# Nanobody substitutions against an alpha-D-phosphohexomutase domain

The target is an alpha-D-phosphohexomutase C-terminal domain-containing protein.

Target sequence: MSAVIAPIDTRCRSGEINSRVAGIPSKLSQMEERYNDAQIDHLDGLTISYPDWWMNVRPSNTEPLLRLNVEGDTLALMEQHRDEALALIRS

Starting nanobody, numbered sequentially along the chain: QVQLQESGGGLVQAGGSLRLSCAASGNTAHIISMGWYRQAPGKERELVASITRSSFPVYADSVKGRFTISRDNAKNTVYLQMNSLKPEDTAVYYCAADDLSYSQLSDNPLDFVAYWGQGTQVTVSS

Structure prediction before any mutation:
């Protein structure tokens, strides 16, 4: 049974998922275009935010990798958007 | 433990259409996306389209606007509707399924594909 959700610390988190990519700037641009209806900021890599879920995509400083973290209000939201982001990153 | 069965390939005139199907069977709970790759003679295997469980599609630039991928969750089946076919689309088309895995430092960009079908030939005559 799920407890009544407080506004703090109820989010489901993917953990950090690393993917090798051939072109980091091109991939980040593709992601910005796909999620162009989100609130986007670049304070720490690429952050894409919606009211009920968000993600961050950061280039590795040392390797040709993108690091993905996804959080969602529910497990289903997090997994859905994690998988969609990975599909873009891995294309 | 997952088997992918493709169907729907064949020979078609340029400008024509084909529809590919791929059904997944077995222990499919860990598959996060399914899709199609193609390989023309002498070329590397390349993504055509993929689709997640939630029906989020990704397409190669060369097929956008002409191909549509879709998914029937009840049947664990993905479909690729290929319209306005060109001779350059001639290839063996392979169904592929990804599972969630940590990406390693590999030079092979397809290492995340967990399962491949046997392939179906698509030939587009001019």
């Amino acid at each position: 049974m799920s407890a009544v959700i407080a506004p703090i610390d109820t989010r489901c988190r993917s953990g950090e998922i690393n993917s090798r990519v051939a072109g980091i700037p091109s991939k980040l641009s593709q992601m910005e275009e796909r999620y162009n209806d989100a609130q986007i900021d670049h304070l720490d890599g690429l952050t894409i935010s919606y009211p009920d879920w968000w993600m961050n995509v950061r280039p590795s400083n040392t390797e040709p990798l993108l690091r993905l973290n996804v959080e969602g209000d529910t497990l289903a939201l997090m997994e859905q958007h994690r998988d969609e982001a990975l599909a873009l990153i891995r294309s | 433990q997952v088997q992918l069965q493709e169907s729907g390939g064949g020979l078609v005139q340029a400008g024509g259409s084909l529809r590919l199907s791929c059904a997944a069977s077995g222990n499919t709970a860990h598959i996060i996306s399914m899709g199609w790759y193609r390989q023309a003679p002498g070329k590397e295997r390349e993504l055509v389209a993929s689709i997640t469980r939630s029906s989020f599609p990704v397409y190669a630039d060369s097929v956008k606007g002409r191909f549509t991928i879709s998914r029937d969750n009840a049947k664990n089946t993905v479909y690729l509707q290929m319209n306005s076919l060109k001779p350059e689309d001639t290839a063996v088309y392979y169904c592929a399924a990804d599972d969630l895995s940590y990406s390693q430092l590999s030079d092979n960009p397809l290492d995340f594909v967990a399962y491949w079908g046997q392939g179906t030939q698509v030939t587009v005559s001019s």

Every structure and binding outcome here is predicted, and none has been measured.

## CDR2 and CDR3 at the helix and strand

What do Ser54Leu and Phe112Leu do to the starting binder? Computed binding goes down sharply, leaving the starting design as the running best. Originally, Ser54 in CDR2 touches target Gln80 and hydrogen-bonds to Glu84, while Phe112 in CDR3 rests against target Arg90. Leucine offers neither a hydroxyl nor a flat ring, so either loss could matter, but the variant has no reliable predicted pose to inspect.

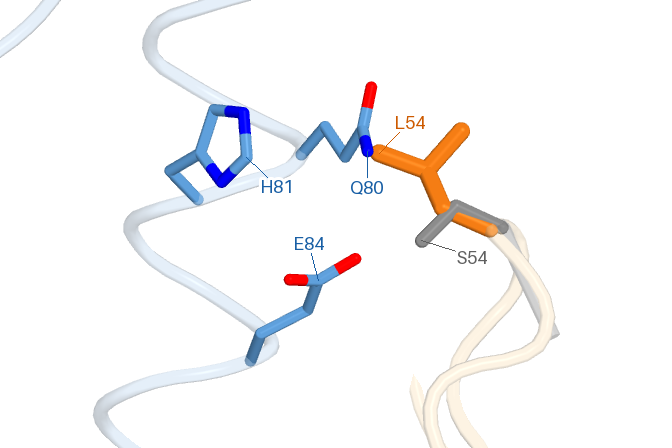
Ser54Leu is laid onto the earlier pose near target Gln80, His81 and Glu84, with the old side chain gray, the new one orange and target residues blue. Throughout, dashed lines are the polar contacts of just the one model drawn; the text counts only contacts that most of the models share.

How does the binder fare with Asp107Val and Phe112Tyr? Computed binding goes up, and this becomes the running best. In CDR3, the salt bridge from Asp107 to target Arg20 gives way to valine contacts with Arg20, Val21, Ala22 and Pro64, a largely nonpolar patch. Tyr112 keeps target Arg90, adds Ser19 and hydrogen-bonds to the Arg20 backbone. Nearby contacts shift too, with binder Pro109 reaching target Ser91. Either substitution could explain the gain.

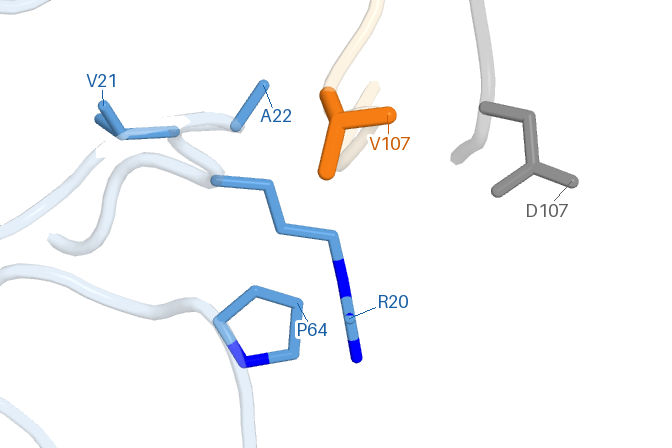
Asp107Val is shown beside target Arg20, Val21, Ala22 and Pro64, with the old binder laid onto the new pose.

What happens in a trial of Leu105Pro, Ser106Gly and Val107Asp? Computed binding goes down, so none is kept. Asp107 restores the salt bridge to target Arg20 but gives up Val21, Ala22 and Pro64. Pro105 keeps target Arg20 and loses Asn18, while Gly106 gains a backbone hydrogen bond to Arg20. Nonpolar coverage may be worth more here than the charge pair, though the three substitutions are not separated.

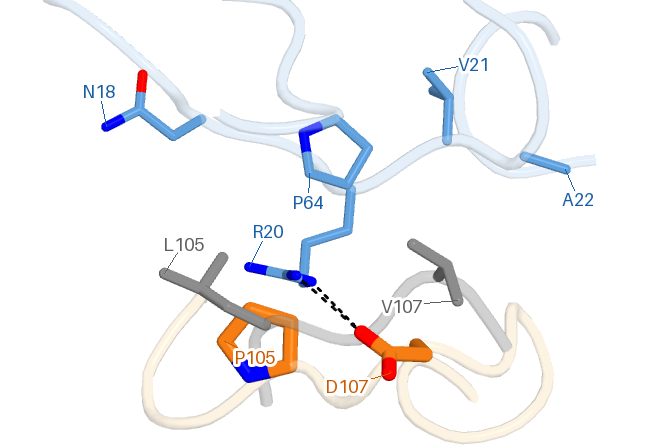
Val107Asp and Leu105Pro appear with target Asn18, Arg20, Val21, Ala22 and Pro64.

Where do Leu100Arg and Tyr112Leu lead? Computed binding drops steeply, with no dependable pose, and the running best stands. Leu100 in CDR3 normally lies against target Arg82, where another positive charge could be repelled. Leucine at 112 also lacks the polar tip that lets tyrosine reach the target backbone.

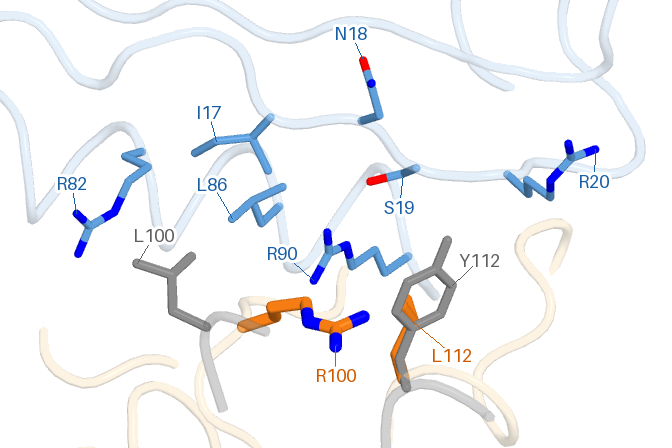
Tyr112Leu and Leu100Arg are laid onto the earlier pose near target Ser19, Arg20, Arg82 and Arg90.

## The loop margins and the helix face

What comes of Thr28Leu and Met34Leu in CDR1, together with Gln104Pro in CDR3? Computed binding rises, and all three enter the running best. Positions 28 and 34 make no consistent contact before or after. Pro104 just grazes target Arg20, while binder Leu105 loosens its hold on that residue. The contacts do not explain the gain, although proline might help by stiffening the loop.

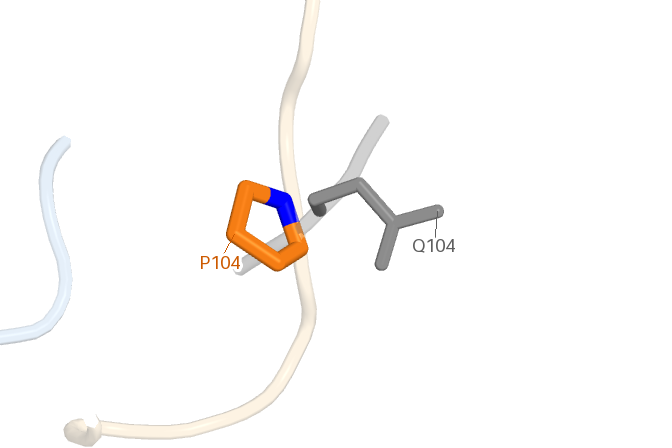
Gln104Pro is shown with no target residue close enough to be drawn.

What is the effect of Phe56Leu with Val107Ile? A large fall in computed binding rules the pair out. Phe56 in CDR2 spans target Arg34 and Glu84, whereas leucine reaches only Glu84, and binder Val58 loses target Ala87. Ile107 touches the same four residues as valine. The lost contacts point toward the missing ring, which can lie along the hydrocarbon stems of charged side chains, but isoleucine's extra bulk may also cost something.

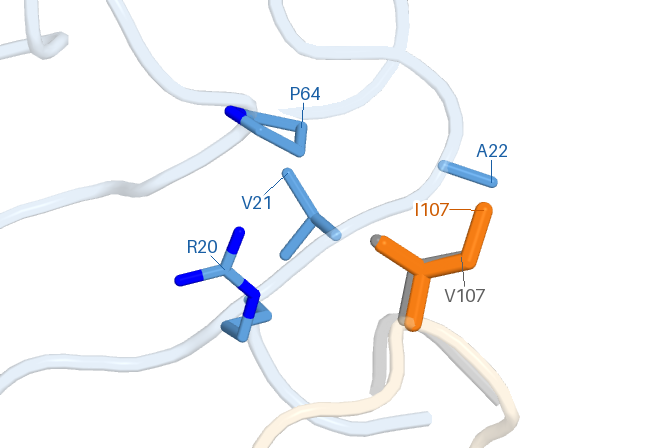
Val107Ile is shown against target Arg20, Val21, Ala22 and Pro64.

And if the substitutions are Phe56Gly and Leu100Pro? Computed binding goes far down, no trustworthy pose emerges, and neither is kept. Glycine removes the side chain that covered target Arg34 and Glu84. Proline shortens the one beside target Arg82 and constrains the CDR3 backbone. Two separate helix contacts are plausibly weakened at once.

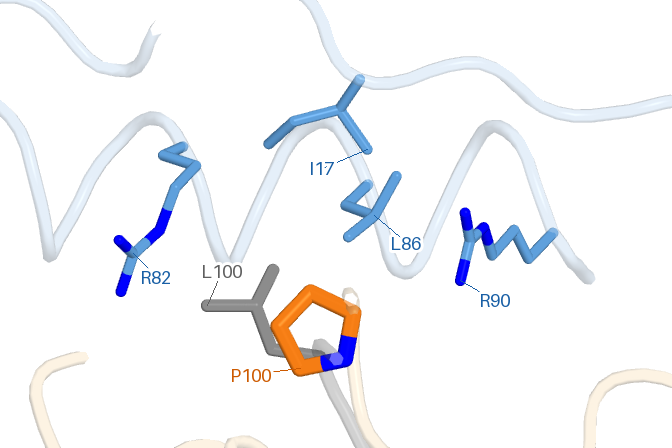
Leu100Pro is shown near target Ile17, Arg82, Leu86 and Arg90.

## CDR3 beside Arg20

What do Asp98Tyr, Leu105Pro and Ser106Gly do in CDR3? Computed binding stays about level, and the running best is unchanged. Tyr98 brushes target Arg90, where aspartate made no lasting contact. Pro105 trades a faint touch on target Arg20 for a backbone hydrogen bond, and position 106 remains marginal. An added hydrogen bond need not improve the prediction.

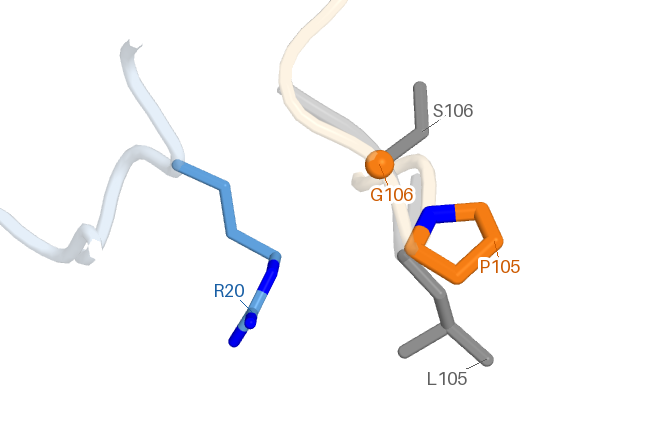
Leu105Pro and Ser106Gly are shown beside target Arg20.

How does a trial of Val58Ile, Leu105Pro and Val107Pro turn out? Computed binding declines, and the set is dropped. Ile58 in CDR2 meets target Ala87 and Leu88 just as valine does, and position 105 still only skims target Arg20. Pro107 keeps target Arg20, Val21 and Ala22 but misses Pro64. That incomplete coverage, or the strain of two new prolines, may be responsible.

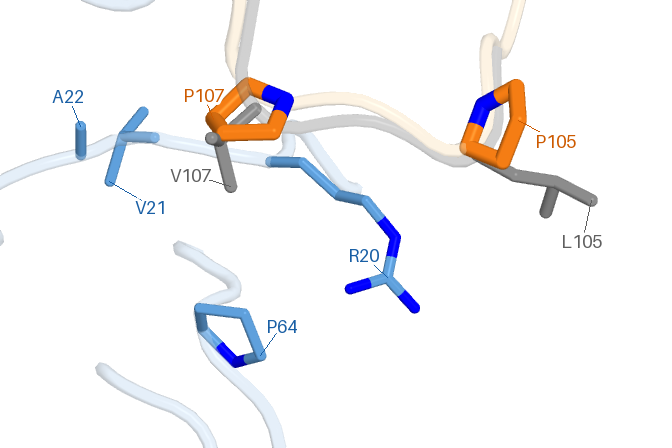
Val107Pro and Leu105Pro appear with target Arg20, Val21, Ala22 and Pro64.

## Side chains around Arg82 and Arg90

What follows from Phe56Ile, Tyr102Asp and Tyr112Phe? Computed binding plunges, with no credible pose, so the running best holds. The binder loses its ring against target Arg34 and Glu84, along with the hydroxyl at 112 that presumably bonds to the Arg20 backbone. Tyr102 had only a glancing contact with target Arg90, making the other two substitutions likelier causes.

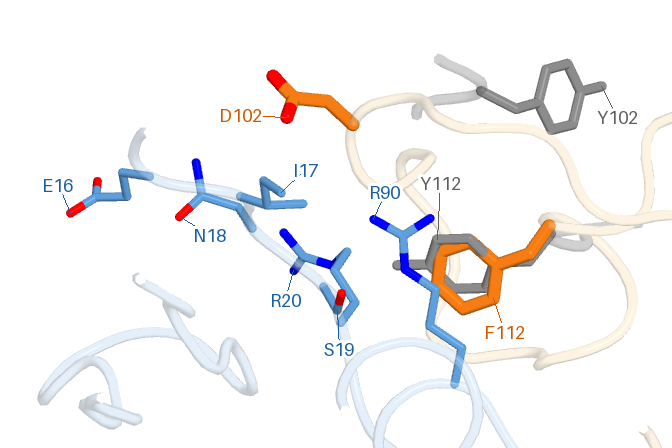
Tyr112Phe and Tyr102Asp are shown near target Asn18, Ser19, Arg20 and Arg90.

How about Leu100Gln with Tyr112Asp? Computed binding goes down a long way, and both are discarded. Gln100 still meets target Arg82, though with a more polar side chain. Asp112 loses target Ser19 and the bond to the Arg20 backbone, and hardly reaches Arg90. Binder Pro109 also leaves target Ser91. Aspartate seems too short for this site, despite having a charge opposite to arginine's.

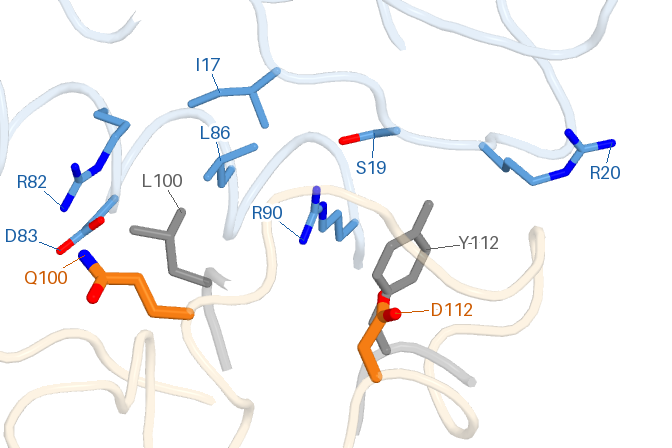
Leu100Gln and Tyr112Asp appear among target Ser19, Arg20, Arg82, Leu86 and Arg90.

What changes with Ser54Asn and Leu100Phe? The result is a steep drop in computed binding, and neither is carried forward. Asn54 stays against target Gln80 but loses the hydrogen bond to Glu84, and binder Thr52 shifts from target Glu84 to Asp83. Phe100 retains target Arg82, while binder Ile32 picks up Arg90. The lost bond or the bulkier ring may unsettle the fit along the helix.

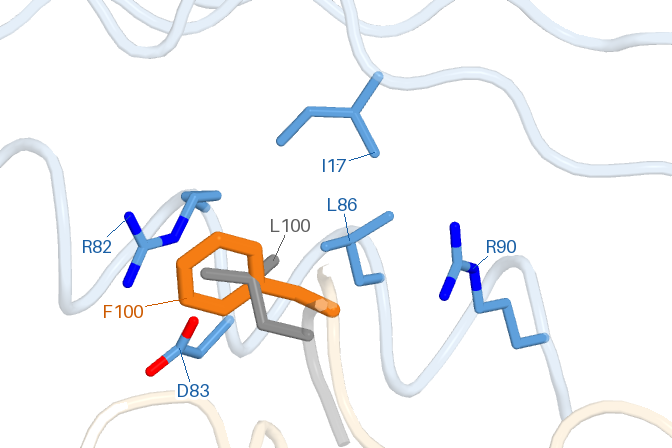
Leu100Phe is shown with target Ile17, Arg82, Asp83, Leu86 and Arg90.

What do Leu100Asn, Tyr102Phe and Val107Ile produce? Computed binding goes down, leaving the running best in place. Asn100 exchanges leucine's firm contact with target Arg82 for faint ones with Arg82 and Arg90. Phe102 and Ile107 keep their predecessors' contacts. The shorter, polar side chain at 100 is therefore the leading suspect.

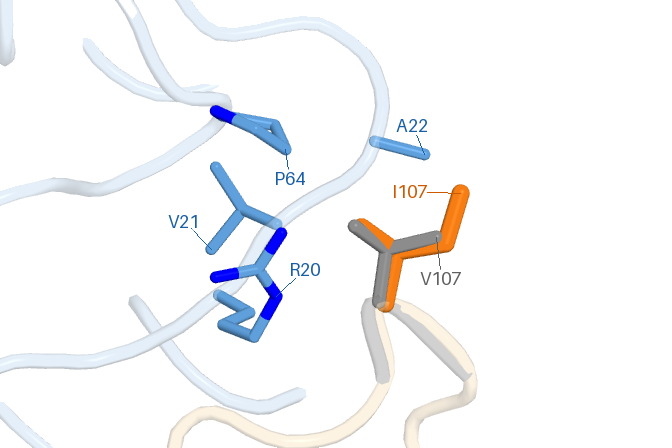
Val107Ile is drawn beside target Arg20, Val21, Ala22 and Pro64.

Where does a trial of Asp98Tyr, Tyr102Ala and Ser103Asp land? Computed binding goes up, making this the running best. Tyr98 gains a light touch on target Arg90, Ala102 keeps one, and position 103 has no regular contact in either form. These contacts leave the gain unexplained. Asp98Tyr was already part of a neutral set, so it cannot simply take the credit.

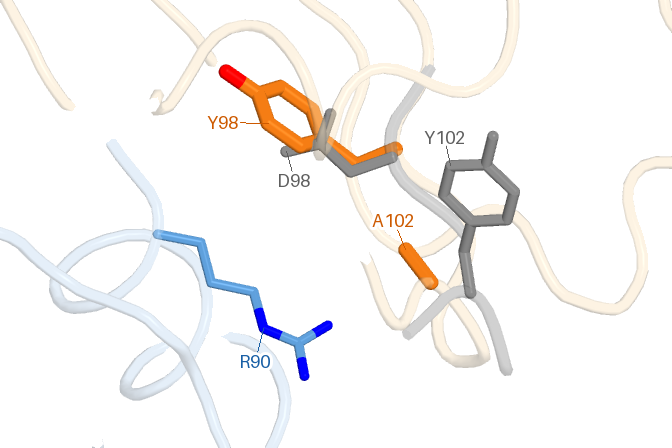
Tyr102Ala and Asp98Tyr are shown near target Arg90.

## CDR1 and the Arg20 strand

What happens with Ser33Phe and Tyr112Lys? Computed binding is essentially unchanged, so the pair is not adopted. In CDR1, Phe33 covers target Leu86, Ala87 and Arg90, where serine only grazed Ala87. Lys112 loses target Ser19 but keeps Arg90 and the hydrogen bond to the Arg20 backbone, and binder Ser50 gains a bond to target Ser91. A long side chain with a donor tip may stand in for tyrosine, or the added contacts may offset a loss.

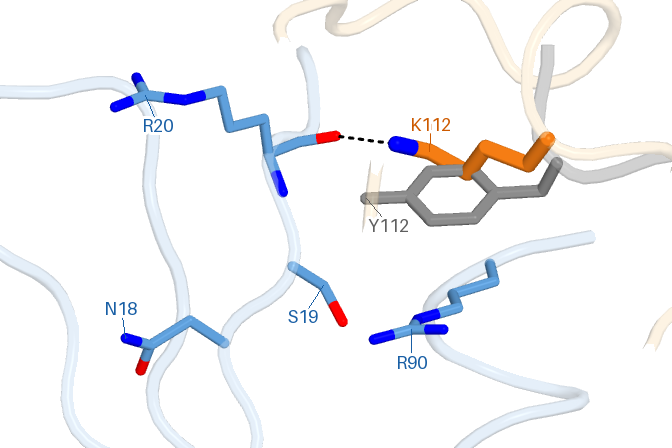
Tyr112Lys is shown with target Asn18, Ser19, Arg20 and Arg90.

What do Leu105Pro and Ser106Gly do on their own? Computed binding holds roughly steady, and the running best remains. Pro105 again forms a backbone hydrogen bond to target Arg20, Gly106 stays peripheral, and binder Leu100 gains a backbone bond to target Arg90. This neutral result suggests that Val107Asp drove the earlier decline when it accompanied the pair, although the surrounding sequence has since changed.

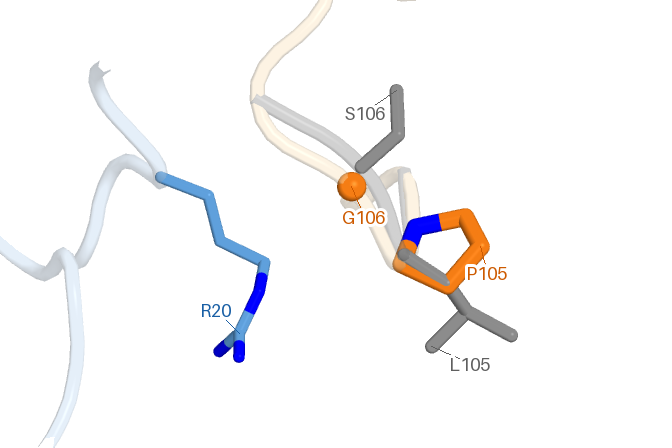
Leu105Pro and Ser106Gly appear next to target Arg20.

## What the target wants from a binder

The overall best carries Thr28Leu, Met34Leu, Asp98Tyr, Tyr102Ala, Ser103Asp, Gln104Pro, Asp107Val and Phe112Tyr. Its computed binding is far above the starting design's, and its interface is confidently predicted.

Final nanobody sequence: QVQLQESGGGLVQAGGSLRLSCAASGNLAHIISLGWYRQAPGKERELVASITRSSFPVYADSVKGRFTISRDNAKNTVYLQMNSLKPEDTAVYYCAAYDLSADPLSVNPLDYVAYWGQGTQVTVSS

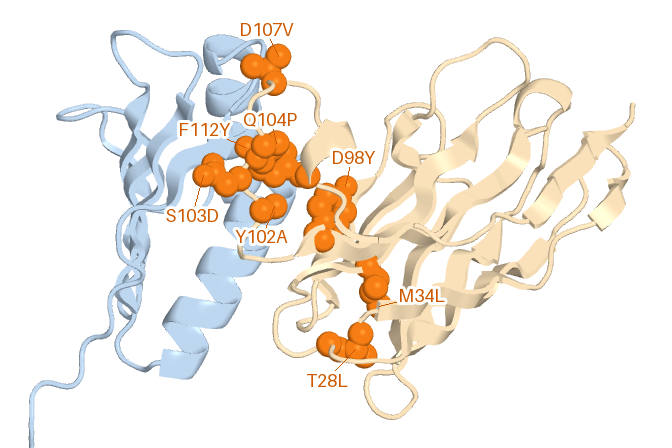
The whole final complex shows the target in pale blue, the binder in pale orange and the side chains that differ from the start as orange spheres.

Along the target's helices, the predictions favor keeping the binder's original contacts. These include small, polar Ser54 bonded to target Glu84, aromatic Phe56 across Arg34, Glu84 and Leu88, and nonpolar Leu100 against Arg82. Binder Ile32, Thr52 and Val58 fill out this face, while Leu47 and Pro109 meet target Ser91.

Around target Arg20, the predictions favor compact, nonpolar valine at binder position 107, reaching Val21, Ala22 and Pro64. Position 112 appears to suit a long hydrogen-bond donor that spans target Arg90 and the Arg20 backbone: tyrosine, or possibly lysine alongside Phe33. Binder positions 105 and 106 tolerate proline and glycine.

The predictions argue against replacing Ser54, Phe56 or Leu100, putting leucine or aspartate at 112, or giving up valine's coverage at 107 for a salt bridge. Because substitutions came in groups, these preferences are inferences about each position.